# Side-chain replacements in a nanobody directed at PaaZ

A site built largely from loops poses a mixed chemical problem. Prolines and small aliphatic groups offer nonpolar surface, but they lie beside histidines and exposed backbone, whose polar atoms need partners once water is displaced. The site considered here, on the bifunctional protein PaaZ from Eubacteriales, was of this kind, and the binder was a nanobody (VHH).

Target sequence, possibly a single domain of the protein: MVKSASRTITEADIVNFSALTWDHNPLHTNEEFAKTTPHGERIAHGALTFAYSVGLMNMLRRGEGTVIAYAGINVKYTAPVHPGDTIHCVCTVTDKKETKKADRGLIFQKVDVVNQNGVTVVEEECTLMVRRMPAQ

Starting nanobody: EVQLVESGGGLVQPGGSLRLSCAASGFTIDDYVMSWVRQAPGKGLEWVSYIEPGGSRINYADSVKGRFTISRDNSKNTLYLQMNSLRAEDTASYYCARLDVGSNDYDVWGQGTLVTVSS

All structures were computed, and every statement about binding is a prediction from a modelled interface, not a measurement. A script chose the replacements and applied each set to the running best, initially the starting nanobody. Numbering is sequential along each chain and follows no antibody scheme.

## P53V

Valine replaced CDR2 Pro53, which rested against target Ala79 and Val119. The replacement was predicted to weaken binding. Valine reached the same residues, so the contacts did not explain the loss; proline's ring may have helped shape the loop.

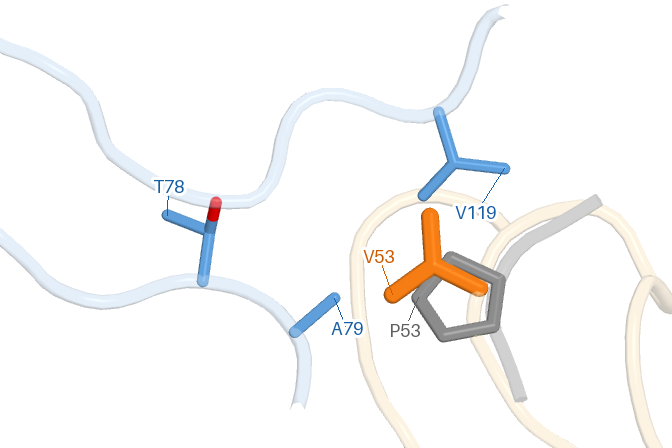
P53V near target Thr78, Ala79 and Val119, with the old side chain gray, the new one orange and target residues blue. Throughout, dashed lines are the polar contacts of just the one model drawn; only those that persist from model to model count as bonds in the text.

## D31E/V33N/E52P/N59L

In CDR1, Asp31 grazed target Thr78 and Val33 met target Pro80. In CDR2, Glu52 lay against target Pro80 and hydrogen-bonded to His82, while Asn59 bonded to the target backbone at Pro38 and His39. Replacing all four was expected to reduce affinity sharply. No reliable pose emerged. Neither proline nor leucine can supply side-chain hydrogen bonds, which plausibly contributed.

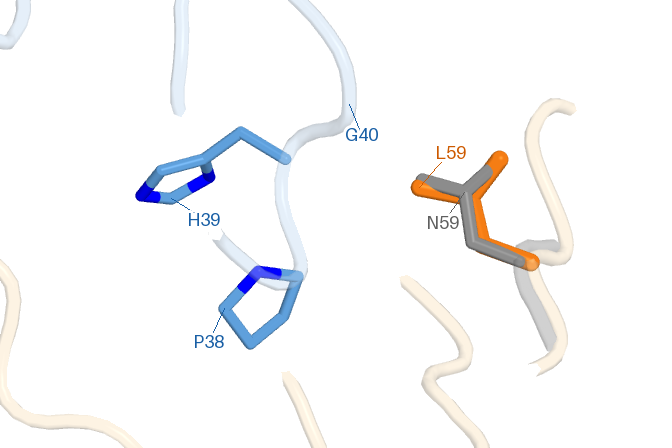
N59L near target Pro38, His39 and Gly40, with the variant laid onto the earlier design's pose.

## E52H/N59T

This variant placed other polar residues at Glu52 and Asn59, the partners of target His82 and the Pro38–His39 backbone. It was far less likely to bind, by the model, and could not be placed with confidence. Polarity alone apparently did not suffice at one or both positions.

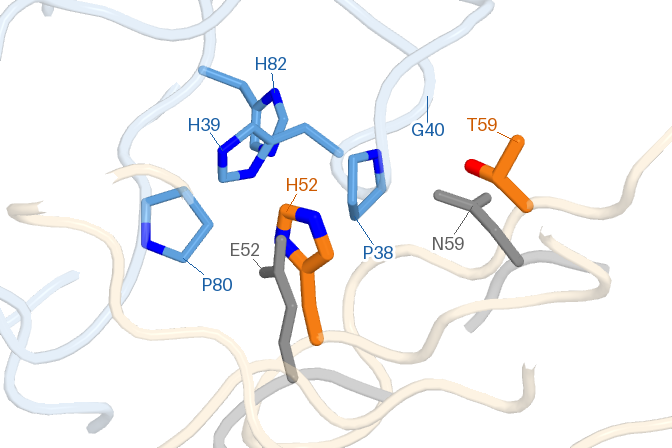
E52H/N59T near target Pro38, His39, Pro80 and His82.

## G54L

Leucine replaced CDR2 Gly54, which only brushed target Val119. The modelled interaction became stronger, and this variant became the running best. Leu54 settled against target Gly118 and Val119, probably burying nonpolar surface that glycine had left open, although binder Val33 loosened from target Pro80.

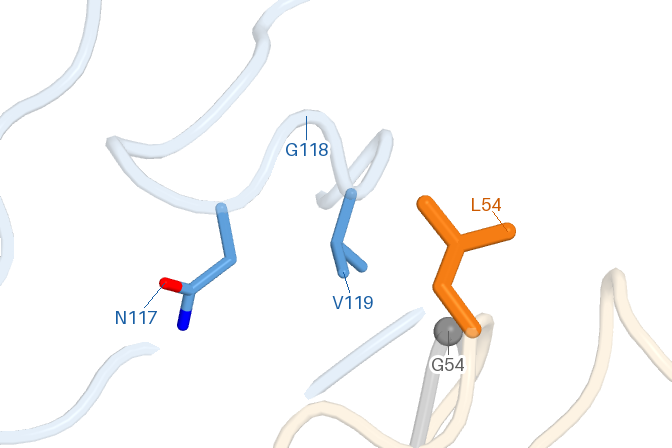
G54L near target Asn117, Gly118 and Val119.

## V33P/Y50F

Val33 now only skimmed target Ala79 and Pro80, whereas CDR2 Tyr50 contacted target Pro38 and His39, hydrogen-bonding to the latter. The paired replacements were predicted to boost binding and were carried forward. Pro33 remained peripheral, Phe50 kept only the Pro38 contact, and framework Trp47 lost target Thr37. These losses did not explain the gain. Proline may have stiffened CDR1, or the tyrosine hydroxyl may have been costly to bury.

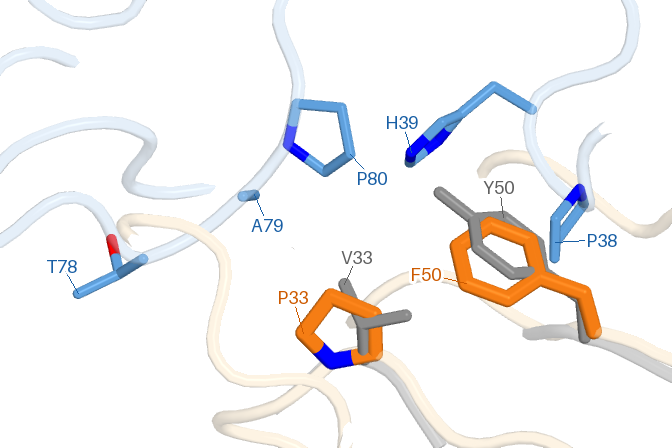
V33P/Y50F near target Pro38, His39, Thr78 and Pro80.

## I29V/Y32H/L99Y/N104Y

In CDR1, Ile29 had no lasting target contact and Tyr32 hydrogen-bonded to target Lys76. In CDR3, Leu99 grazed target His39, while Asn104 bonded to that histidine and touched target Leu27. Together, the replacements were expected to enhance affinity, giving a new running best.

Neither Val29 nor His32 engaged the target steadily. Tyr99, however, lay against target His39 and hydrogen-bonded to it, and Tyr104 spanned target Leu27 and Ile43 while bonding to His28. Binder Trp47 regained target Thr37 and bonded to the Thr36 backbone, and binder Phe50 reached His39. The tyrosines probably filled this partly polar region better, though neither was introduced alone.

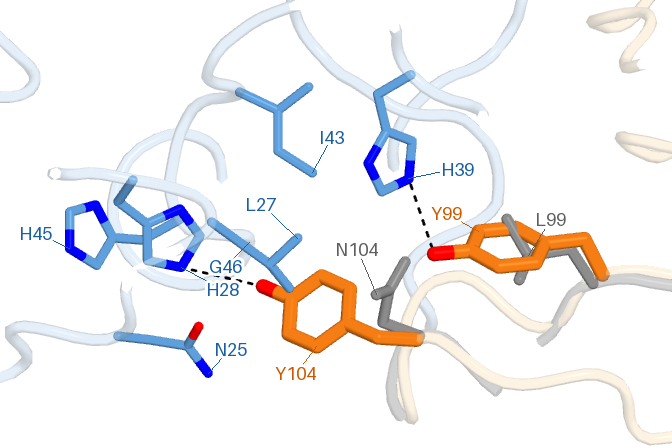
L99Y/N104Y near target Leu27, His28, His39 and Ile43.

## P53M/L54I/S56T/Y104M

Binder Pro53, Leu54 and Ser56 together covered target Ala79 and Asn117–Val119, while Tyr104 engaged target Leu27, His28 and Ile43. Their replacement made the modelled interaction much weaker. The CDR2 contacts largely persisted, with Ile54 trading target Gly118 for Asn117, but Met104 retained only Leu27. Binder Trp47 also lost target Thr36 and Thr37, and Phe50 lost target His39, suggesting a wider loosening.

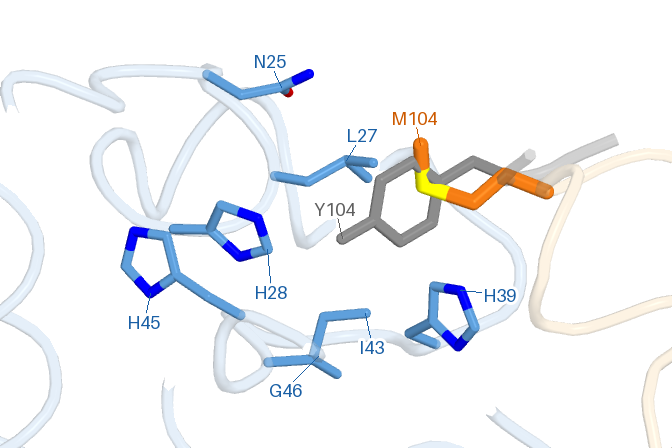
Y104M near target Leu27, His28 and Ile43.

## Y104F

This replacement removed the hydroxyl from Tyr104, the hydrogen-bond partner of target His28. Predicted binding was essentially unchanged, and tyrosine was retained. Phe104 touched target Leu27 but not His28 or Ile43, implying that those contacts added little while an aromatic ring remained.

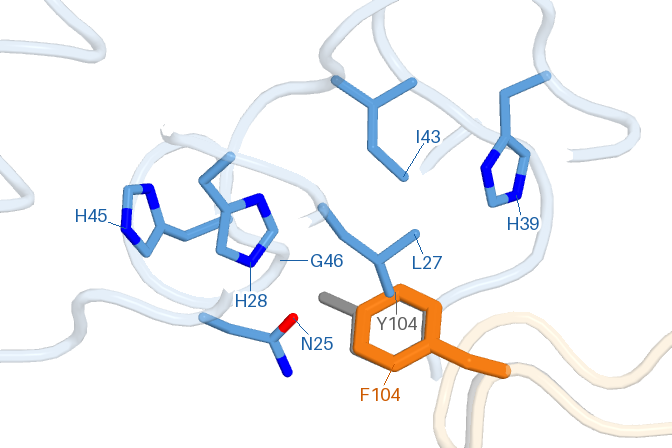
Y104F near target Leu27, His28 and Ile43.

## L54F/V101Q

Leu54 covered target Gly118 and Val119, and CDR3 Val101 lay along target Tyr77–Ala79. Replacing both left the expected affinity about the same, and the running best stood. Phe54 kept leucine's partners and Gln101 additionally reached target Pro80, while binder Tyr104 lost target Ile43. Both positions seemed to have some latitude, although opposing effects could have cancelled.

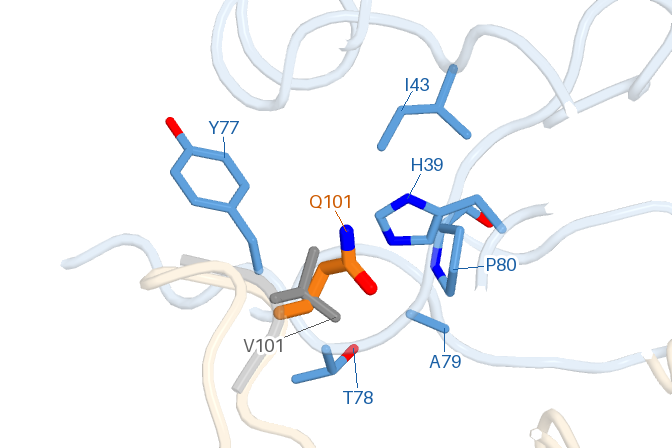
V101Q near target Tyr77, Thr78, Ala79 and Pro80.

## F50M

Methionine replaced Phe50, whose ring by now touched target Pro38, His39 and Pro80. This was predicted to diminish binding. Met50 held only Pro38, and binder Trp47 lost target Thr36 and Thr37. New bonds from binder Arg57 to target Glu41 and His82 did not compensate. A flexible chain probably filled this space less well than a flat ring.

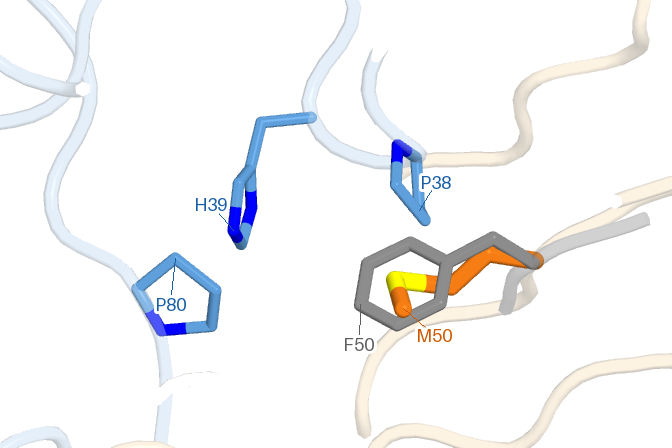
F50M near target Pro38, His39 and Pro80.

## D31A/F50I/R57K/Y99L

Asp31 lay at the fringe by target Thr78, and Phe50 and Tyr99 both met target His39. CDR2 Arg57 rested on target His82 and formed a salt bridge with target Asp85. The variant was much less likely to bind, by the model. Ala31 stayed marginal, and Lys57 bonded to His82 but paired with target Glu41 instead of Asp85. Ile50 kept only target Pro38, Leu99 scarcely reached His39, and binder Asn59 lost its bond to that residue's backbone. Uncovering His39 was thus a likely contributor.

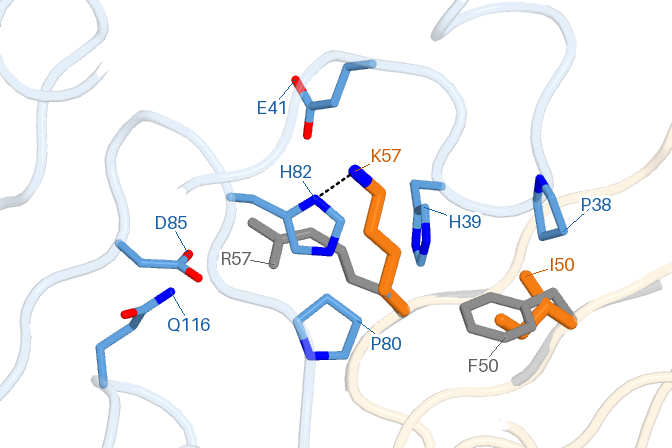
F50I/R57K near target Pro38, His39, Glu41, His82 and Asp85.

## F50I/R57N/N59P/Y104L

Binder Phe50 and Asn59 held target Pro38 and His39, Arg57 paired with target Asp85, and Tyr104 covered target Leu27 and Ile43. The replacements were predicted to weaken binding greatly. No dependable pose was found, perhaps because aromatic surface, a charge and hydrogen-bonding groups disappeared together.

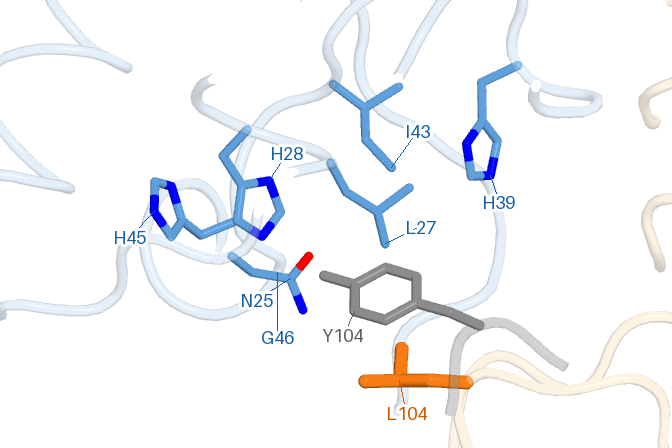
Y104L near target Leu27, His28 and Ile43, with the variant superimposed on the earlier design's pose.

## F50Y/P53L

Tyrosine returned in place of Phe50, beside target Pro38, His39 and Pro80, and leucine replaced Pro53, beside target Ala79 and Val119. The modelled interaction became far weaker. Tyr50 kept only Pro38 and Leu53 only Val119, while binder Trp47 lost target Thr36 and Thr37. The result agreed with a shaping role for Pro53, though the added hydroxyl may also have mattered.

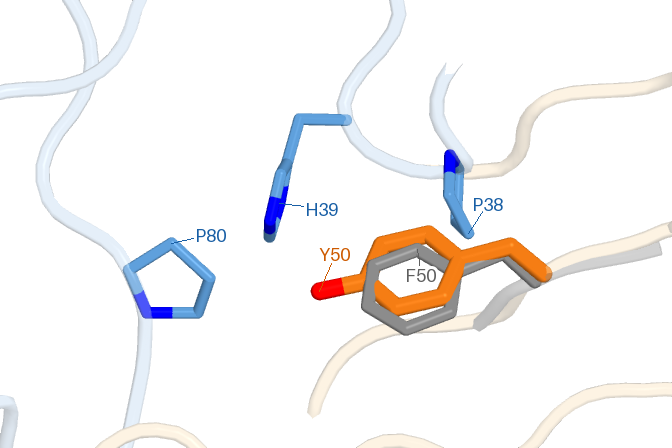
F50Y near target Pro38, His39 and Pro80.

## F50Y/E52R/V101I/Y104F

Phe50 and Glu52 shared target Pro80, with Glu52 also bonding to target His82; Val101 followed target Tyr77–Ala79, and Tyr104 met target Leu27. This combination was expected to reduce affinity severely, and its placement was uncertain. Because Y104F alone had been neutral, suspicion fell on the others, particularly the charge reversal at position 52.

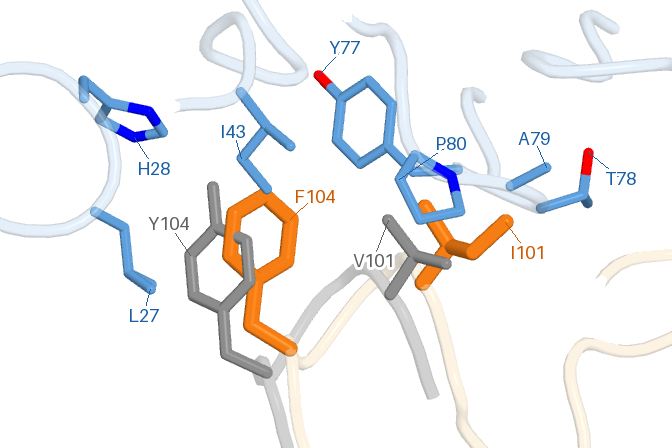
V101I/Y104F near target Leu27, Ile43 and Tyr77–Pro80, with the variant laid onto the earlier design's pose.

## D31H/S56D/V101W/Y104F

Asp31 brushed target Thr78, Ser56 touched target Asn117, Val101 lined target Tyr77–Ala79, and Tyr104 bonded to target His28. Replacing them was predicted to diminish binding greatly. The model yielded no trustworthy arrangement. Tryptophan may have been too bulky where glutamine had fitted, but the altered charges at positions 31 and 56 were also candidates.

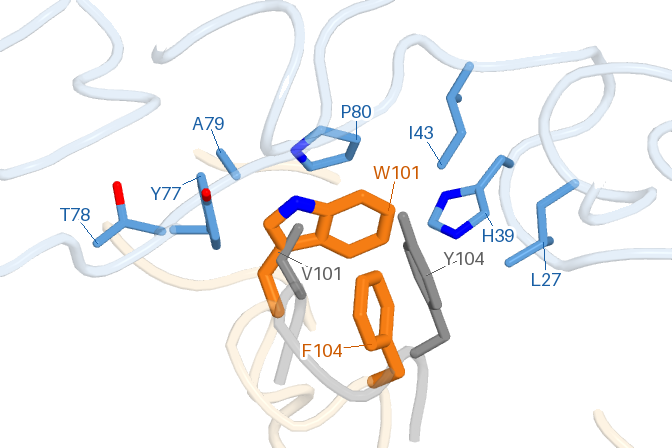
V101W/Y104F near target Leu27, His39 and Tyr77–Pro80.

## F50Y/N59H

Both Phe50 and Asn59 addressed target Pro38 and His39, through packing and backbone hydrogen bonds respectively. The variant was less likely to bind, by the model. His59 preserved those bonds, but Tyr50 lacked target Pro80, and binder Trp47 again lost target Thr36 and Thr37. The larger side chains may have displaced the framework slightly.

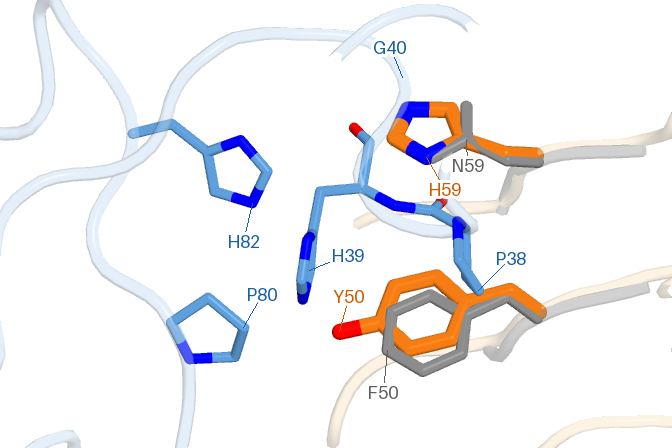
F50Y/N59H near target Pro38, His39 and Pro80.

## G102Y

Tyrosine replaced CDR3 Gly102, which made only glancing contact with target Tyr77. The modelled interaction weakened. Tyr102 did settle against Tyr77, but binder Trp47 lost target Thr36 and Thr37, and Phe50 lost target His39. The local gain seemingly came at the expense of the overall fit.

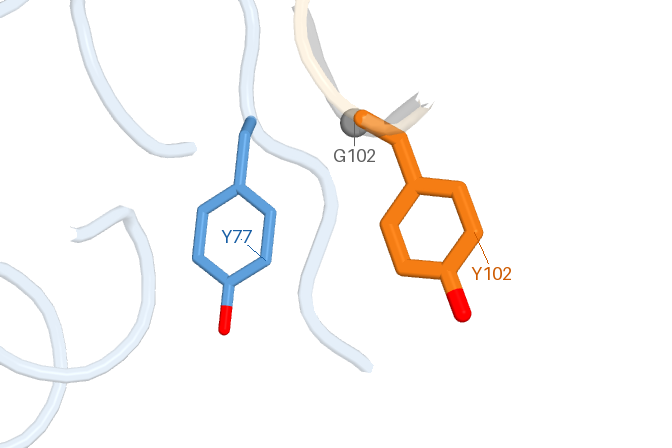
G102Y near target Tyr77.

## P53L/L54Y/N59H/G102E

Pro53 and Leu54 shared target Val119, Asn59 bonded to the target's Pro38–His39 backbone, and Gly102 bordered target Tyr77. The replacements were predicted to weaken binding markedly. Without a credible pose the cause remained open, although removing both proline and glycine could have reshaped CDR2 and CDR3.

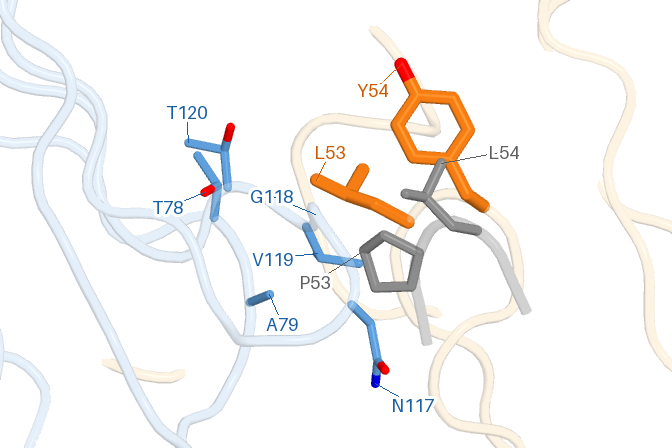
P53L/L54Y near target Ala79, Gly118 and Val119.

## I29V/Y32H/V33P/Y50F/G54L/L99Y/N104Y

The best design overall combined G54L, V33P/Y50F and I29V/Y32H/L99Y/N104Y. Its interface was modelled with confidence, and it was predicted to bind far more strongly than the starting nanobody.

Final sequence: EVQLVESGGGLVQPGGSLRLSCAASGFTVDDHPMSWVRQAPGKGLEWVSFIEPLGSRINYADSVKGRFTISRDNSKNTLYLQMNSLRAEDTASYYCARYDVGSYDYDVWGQGTLVTVSS

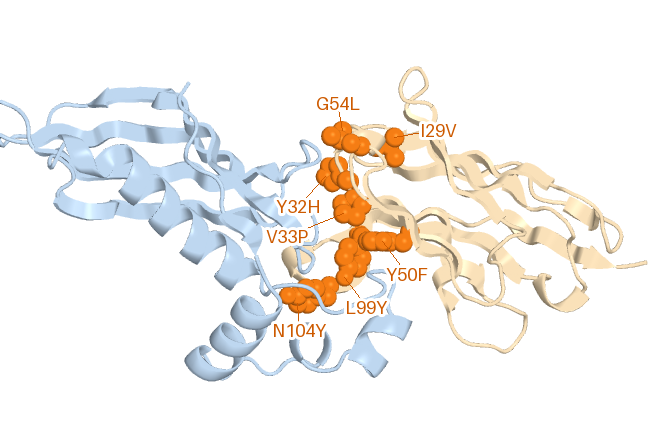
The final complex, with the target pale blue, the binder pale orange and side chains that differ from the start as orange spheres.

The predictions favored aromatic binder residues around target Pro38 and His39: Trp47, Phe50 and Tyr99, supported by hydrogen bonds from Asn59 to the target backbone. Either tyrosine or phenylalanine served at binder position 104, against target Leu27. Near target Val119, they favored proline at 53 and a sizeable hydrophobic residue at 54, the only position where a gain was isolated. Binder Val101 covered target Tyr77–Ala79, while Glu52 and Arg57 supplied polar partners for target His82 and Asp85, although these three were only ever replaced alongside others.

The predictions argued directly against valine at binder position 53, methionine at 50 and tyrosine at 102, and less directly against disturbing Glu52 or Asn59. Above all, they favored adding contacts without surrendering the existing fit along target Thr36–His39.